The target was the UPF0102 family protein EZJ44_01970 from Actinomycetaceae, with this sequence: MSNESYFVETPLVDELLRCSRQDLGRWGEACARRYLENHDFVVYESNWRTRGGELDVIGYDPKREAIVAVEVKTRRRIGAGRPEEAITPAKLQRLRALLVQWVLNSGLHPNKLAIDSVGVHVQTHGYTLQHIKDIV

Its binding site lay mostly along one helix and the loop and strand that follow it. The starting design was a 64-residue, three-helix minibinder: SRMEELEEAYKAGDKEALEKLLRKYAELIAKRETKGLTPEEKEKKIQEQMKFLLALVKRKVAAK

Structure prediction before any mutation:
Amino acid sequence: MSNESYFVETPLVDELLRCSRQDLGRWGEACARRYLENHDFVVYESNWRTRGGELDVIGYDPKREAIVAVEVKTRRRIGAGRPEEAITPAKLQRLRALLVQWVLNSGLHPNKLAIDSVGVHVQTHGYTLQHIKDIV
Amino acid sequence: SRMEELEEAYKAGDKEALEKLLRKYAELIAKRETKGLTPEEKEKKIQEQMKFLLALVKRKVAAK
Repeated sequence: MSNESYFVETPLVDELLRCSRQDLGRWGEACARRYLENHDFVVYESNWRTRGGELDVIGYDPKREAIVAVEVKTRRRIGAGRPEEAITPAKLQRLRALLVQWVLNSGLHPNKLAIDSVGVHVQTHGYTLQHIKDIV
Repeated sequence: SRMEELEEAYKAGDKEALEKLLRKYAELIAKRETKGLTPEEKEKKIQEQMKFLLALVKRKVAAK
């Protein structure tokens, strides 16, 4: 498991703090996608839905030779002294099941499957983006 | 698709076809995890993946 964190300045903070949860989520997913593509990911699909749930981003990381499902969480300000909640073991199992389902429908021949997370946290003068690889 | 093949074998009650497909696709998705393992360790991992896939197929069929 590896963890990388970046801070990005933006003039949009006031808007991001006031917009709907849905708009914030869309913005956060766009941030995650730009980050991933700038770090050599090839995004295959976004917001894939099935009866059993959804995957936020499905892509390929050539450095790991892995097909990766990326869970994106976007938040406005983290309360003082409260850590981010990790993805539970039960959620990891559900995400892995969805990724396997996607792969078996794709025709691809994976070398490795992985689940990652990207946290996007709006702050005073910008946002932080935290990418945690290989949480499974 | 591979998922459709699994679903069809399961619905048809064709246990031999289902087992062959489960193993084939378990080996496909567990390739990296089994690299470098002893044959005994590899078989244990493949059996775990086959159980996982069977559960996935059962849920998928029940949802239809």

The target helix offered nonpolar A97, V100, V103 and L104 among polar R96, Q101 and N105. The site continued through loop residues G107 to N111 into strand residues K112 and L113, with R51 on a separate loop. All structures and binding outcomes here were computer predictions, not measurements. Each variant was built on the working design, meaning the best one up to that point.

The first variant, L28N/L56S, changed two binder leucines: L28 had rested on target H109 and P110, and L56 on target V100 and Q101. Of the two designs, the starting one was the better predicted binder. The variant could not be placed reliably on the target. Small polar side chains probably gave up useful nonpolar packing, though neither change could be blamed alone.

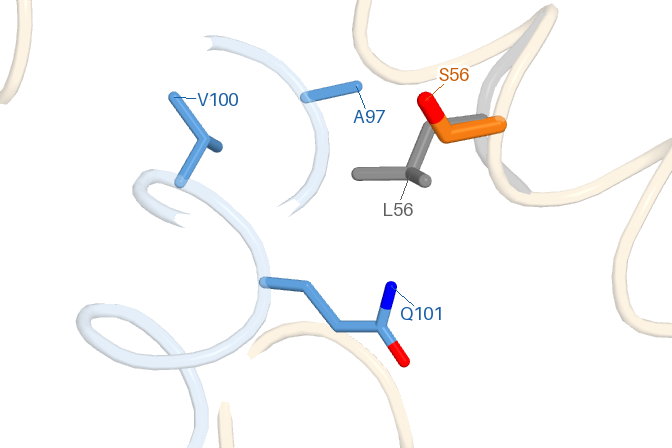
L56S near target A97, V100 and Q101, with the old side chain gray, the new one orange and target residues blue, as in every close-up. Only one of the repeated predictions is pictured each time, with dashes for its possible hydrogen bonds; the text follows the consensus of the predictions, so the two can differ.

E33L/R59I replaced two charged binder residues that had only grazed the target, E33 at R96 and R59 at A97. This variant was predicted to be a worse binder than the working design. No dependable binding arrangement emerged, and such faint original contacts did not explain the loss.

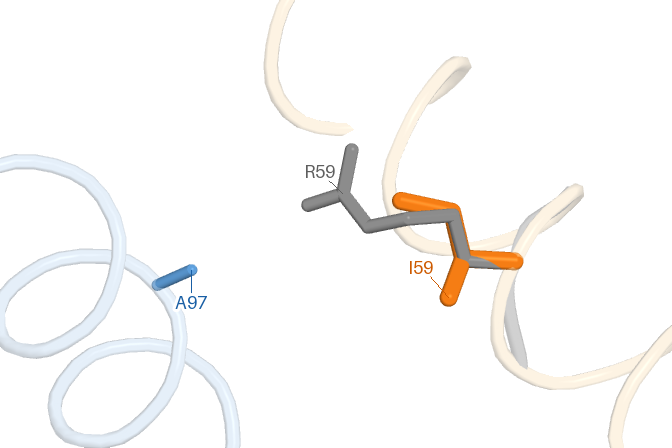
R59I beside target A97.

K64Q changed the binder's last residue, which had no lasting contact with the target. With K64Q, the binder was expected to bind far more tightly, and this became the working design. Q64 merely brushed target R51, while binder R2 gained a hydrogen bond to target H109 and binder I29 gained packing against target L113. Removing a positive charge near R51 may have eased repulsion, although the direct contact seemed too slight to account for so large a gain.

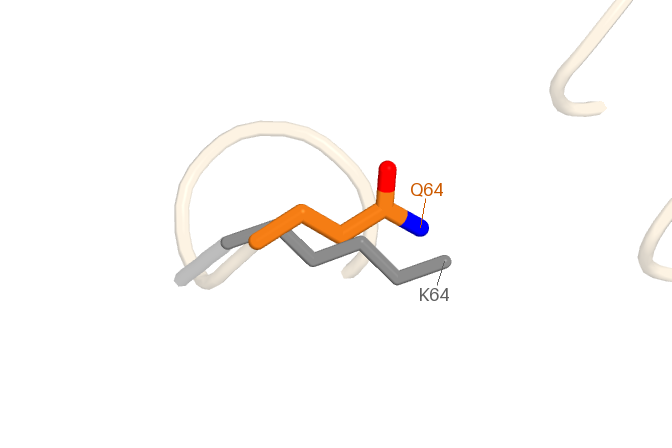
K64Q, with no target residue near enough to be drawn.

R32Y altered a binder residue that had lain against target K112 and shared a backbone-to-backbone hydrogen bond with target N111. Versus the working design, it was predicted to bind far worse. The binder adopted a different pose, with Y32 against target P62 and K63, suggesting that the ring did not support the original arrangement in this sequence.

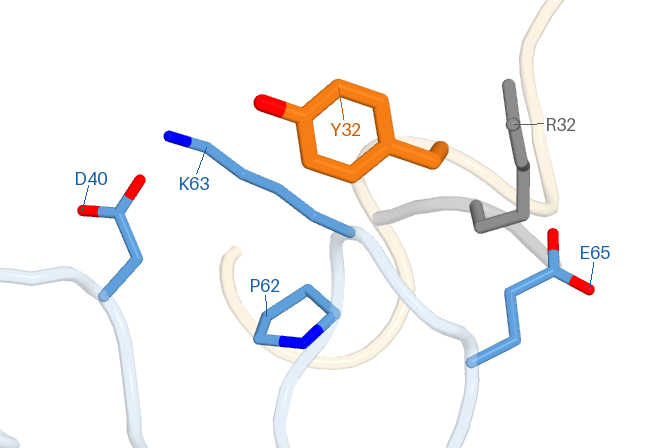
R32Y with target D40, P62, K63 and E65.

In L28Y/A63E, the old leucine had packed against target H109 and P110, and the alanine's backbone had hydrogen-bonded to target R51. Between this variant and the working design, the working design was by far the better predicted binder. The variant's placement was uncertain. Tyrosine may have been too bulky for the target loop, but its effect could not be separated from the glutamate's.

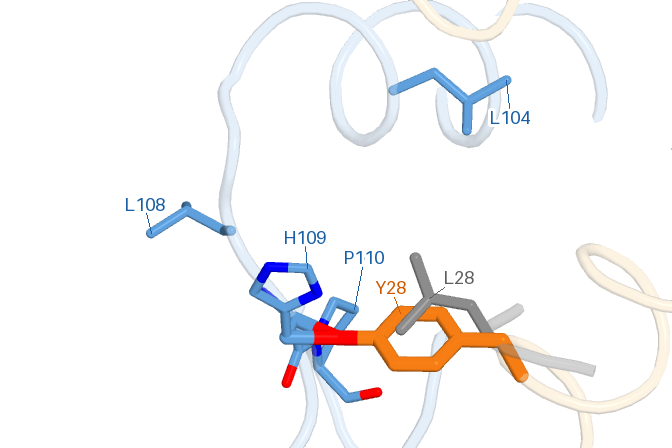
L28Y among target L104, L108, H109 and P110.

Y25N put a small amide in place of the binder ring that had covered target L104. The variant was modelled as a worse binder than the working design. It sat differently on the target, with N25 against target V42, perhaps because less nonpolar surface was left to hold it over L104.

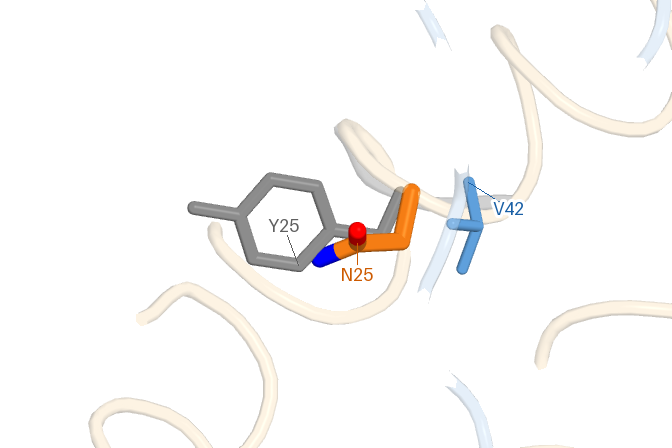
Y25N next to target V42.

I29Q/A63G changed binder I29, which had nestled against target V100 and L113, and binder A63, whose backbone had bonded to target R51. With this pair, the binder was expected to bind far less tightly. No trustworthy pose was found. Glutamine would bring a polar group into a nonpolar patch, and glycine tends to loosen helices, so either could have contributed.

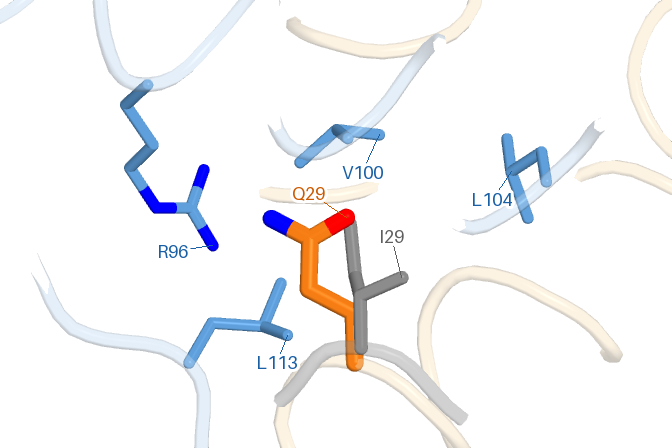
I29Q with target R96, V100, L104 and L113.

L28K changed only the binder leucine lying on target H109 and P110. Compared with the working design, it was computed to bind far worse. The model could not settle on a placement. Proline and histidine rings offer surfaces for a branched nonpolar side chain, which a flexible, charged lysine probably covered poorly.

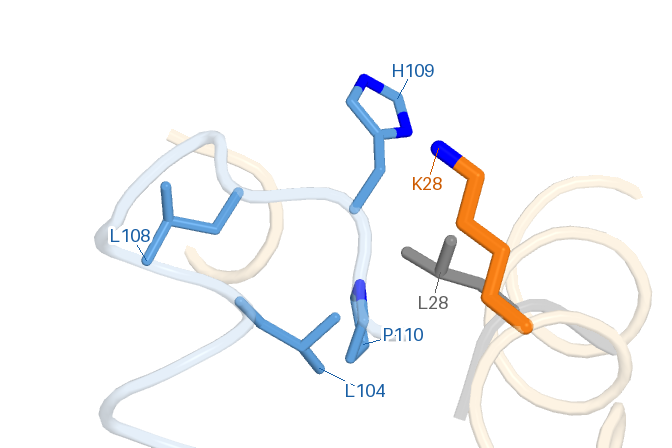
L28K near target L104, L108, H109 and P110.

Y25N/R32Y combined two changes in the binder's second helix, where Y25 had touched target L104 and R32 had met target N111 and K112. Of the two designs, the better predicted binder was the variant, which became the working design with K64Q retained. N25 still lay against L104, and Y32 kept both the backbone bond to N111 and the packing against K112. Binder S1 gained packing against target N105, and binder M3 a backbone hydrogen bond with target L104.

Each change alone had ranked lower and moved the binder, so the benefit belonged to the pair. Perhaps shrinking one side chain let the helix accommodate a ring two turns along, while removing a positive charge beside target K112. Adding up the single results would have pointed the opposite way.

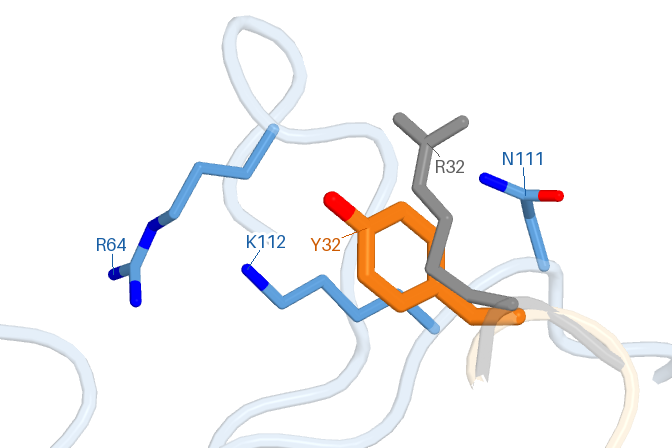
R32Y beside target R64, N111 and K112.

N25Y/F52W restored the binder's tyrosine where N25 had touched target L104, and enlarged F52, which had rested on target A97 and V100. This variant was predicted to be a far worse binder than the working design. It had no reliable pose. Tryptophan may have crowded the target helix, but the variant also recreated the Y25 and Y32 pairing that had already fared badly, so the cost of F52W remained unknown.

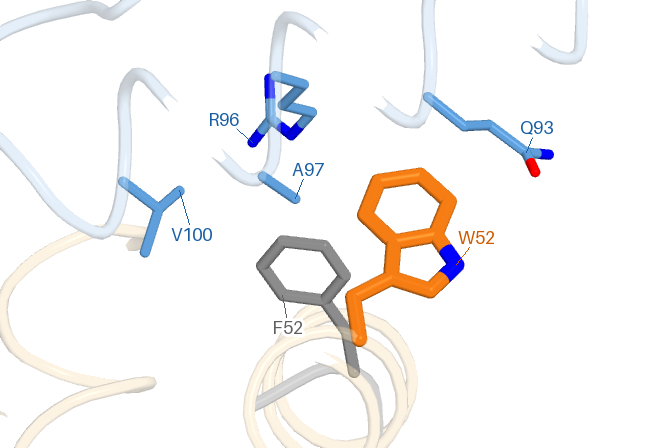
F52W with target Q93, R96, A97 and V100.

L56M exchanged the binder leucine against target Q101 for a longer, unbranched side chain. With L56M, binding was expected to be far weaker. The binder shifted to another pose, in which M56 met target Y44. Since both residues are nonpolar, leucine's shape probably mattered here.

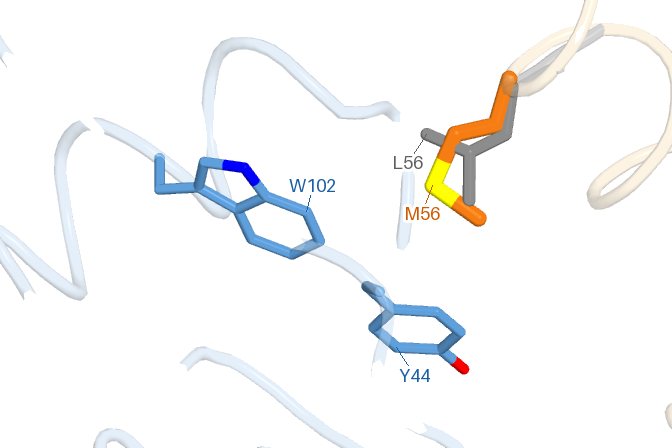
L56M near target Y44 and W102.

K35E reversed the charge of a binder loop residue that had hydrogen-bonded to target N111. Versus the working design, it was predicted to bind better, and it was carried forward. E35 only skimmed N111, and binder R2 lost its packing against target G107, so the contacts did not explain the gain. One possibility was that a negative charge suited a site bearing positive residues such as R96 and K112.

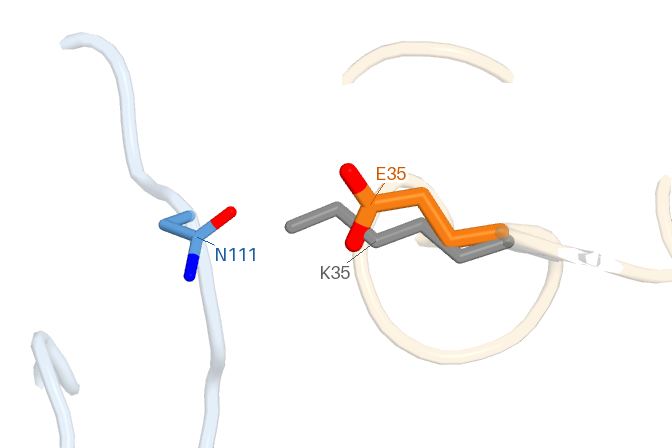
K35E beside target N111.

R2W replaced a binder arginine that had packed against target L104, shared a backbone hydrogen bond with it, and bonded to target H109 and the backbone of L108. Of the two designs, the working one was much the better predicted binder. The variant could not be positioned with confidence. Tryptophan likely could not reproduce arginine's reach and multiple hydrogen-bond donors at the end of the target helix.

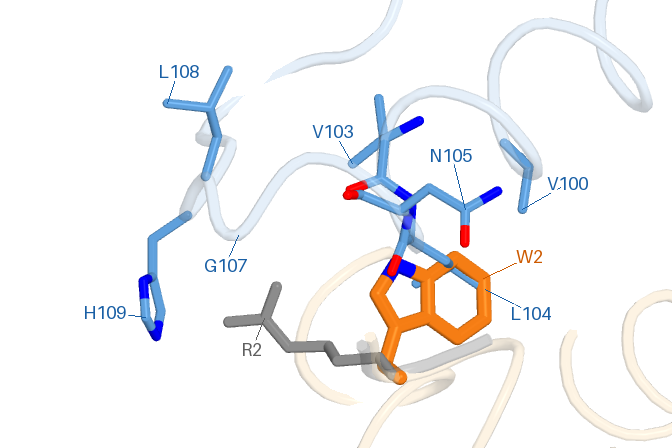
R2W among target V103, L104, N105, G107, L108 and H109.

L28V shortened the binder side chain resting on target H109 and P110. The variant was computed to be a far worse binder than the working design. V28 scarcely reached either ring, and a new salt bridge between binder E33 and target R96 did not compensate. Nonpolar character was apparently insufficient without leucine's length.

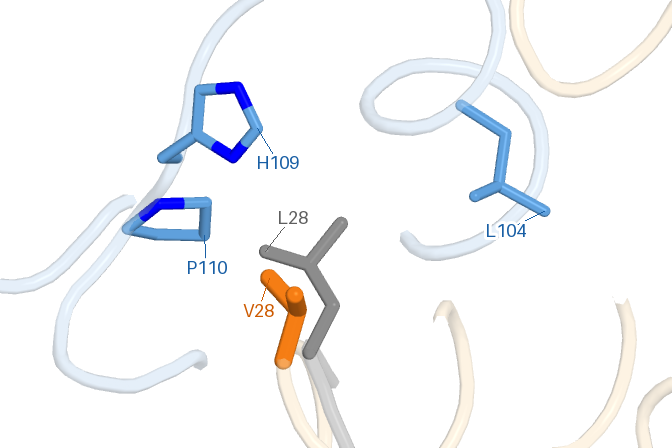
L28V with target L104, H109 and P110.

A63K lengthened the binder residue whose backbone had hydrogen-bonded to target R51. With A63K, the binder was expected to bind about as tightly, and the working design kept its alanine. The bond persisted with lysine, probably because a backbone contact asks little of the side chain.

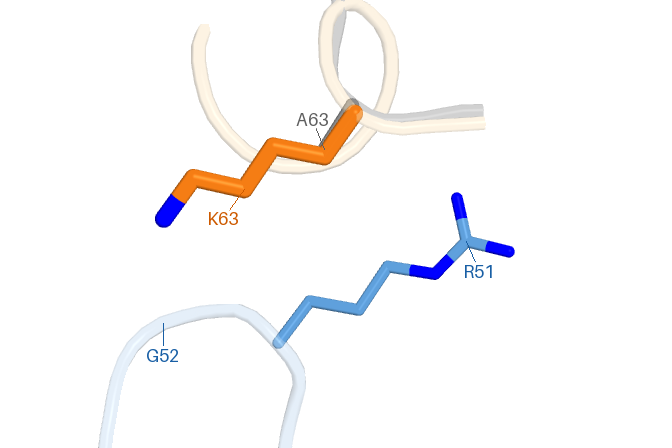
A63K near target R51 and G52.

M3H changed the binder methionine that had lain against target L104 and N105 and shared a backbone hydrogen bond with L104. Against the working design, it was predicted to bind far worse. No clear placement emerged. A rigid, more polar ring presumably could not mould itself to that surface as methionine had.

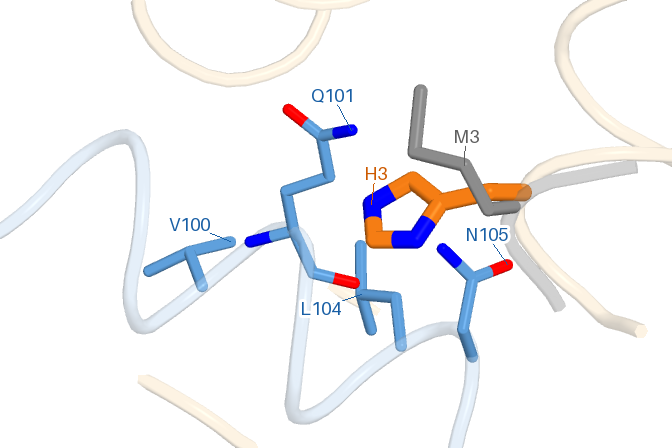
M3H with target V100, Q101, L104 and N105.

Y32H put a smaller ring at the binder position that had packed against target K112 and bonded to the backbone of target N111. Between the two designs, the predictions favored the working design by a wide margin. H32 kept both contacts, which left the drop unexplained, though tyrosine's larger ring may have covered the lysine better.

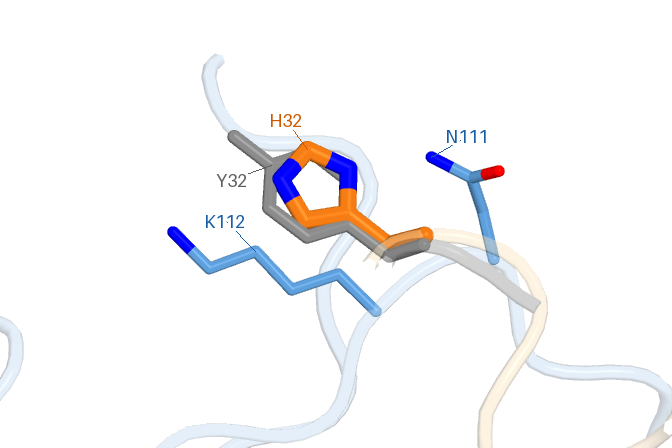
Y32H beside target N111 and K112.

The best design overall carried Y25N/R32Y/K35E/K64Q. It had a confidently modelled interface and was predicted to bind far better than the start. Its sequence was: SRMEELEEAYKAGDKEALEKLLRKNAELIAKYETEGLTPEEKEKKIQEQMKFLLALVKRKVAAQ

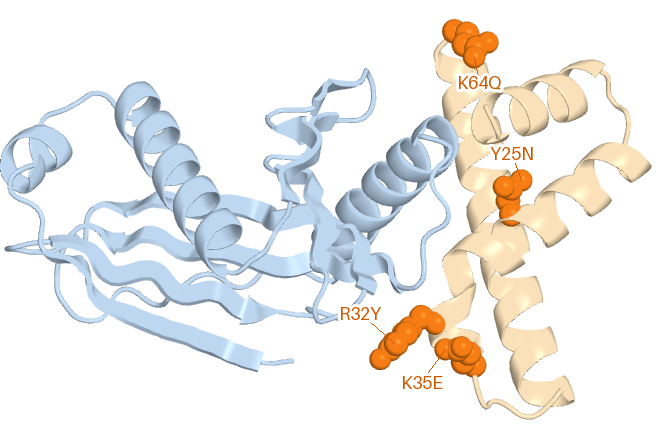
The final complex, with the target pale blue, the binder pale orange and side chains that differ from the start as orange spheres.

For this target, the predictions favored a binder that covered the nonpolar face of the helix and hydrogen-bonded to the adjoining loop. At the binder's N-terminus, that meant arginine at position 2, reaching target L108 and H109, and flexible, nonpolar methionine at 3, against target L104 and N105. Leucine was preferred at binder position 28, on target H109 and P110, and at 56, against target Q101. Binder I29 and F52 covered the patch around target V100, although neither was changed alone. Binder S1, Q49 and K60 met target N105, R96 and Q101, respectively, but were never varied.

The predictions also favored tyrosine at binder position 32, against target K112, together with asparagine at 25, along with glutamate at 35 and glutamine at 64 in place of lysines. Position 63, which bonded through its backbone, accepted alanine or lysine. The changes to avoid, as modelled, were splitting the N25 and Y32 pair, putting tryptophan at 2 or histidine at 3 or 32, and bringing polar or charged side chains into the nonpolar contacts. Even mild changes of shape, valine at 28 or methionine at 56, carried a large predicted cost.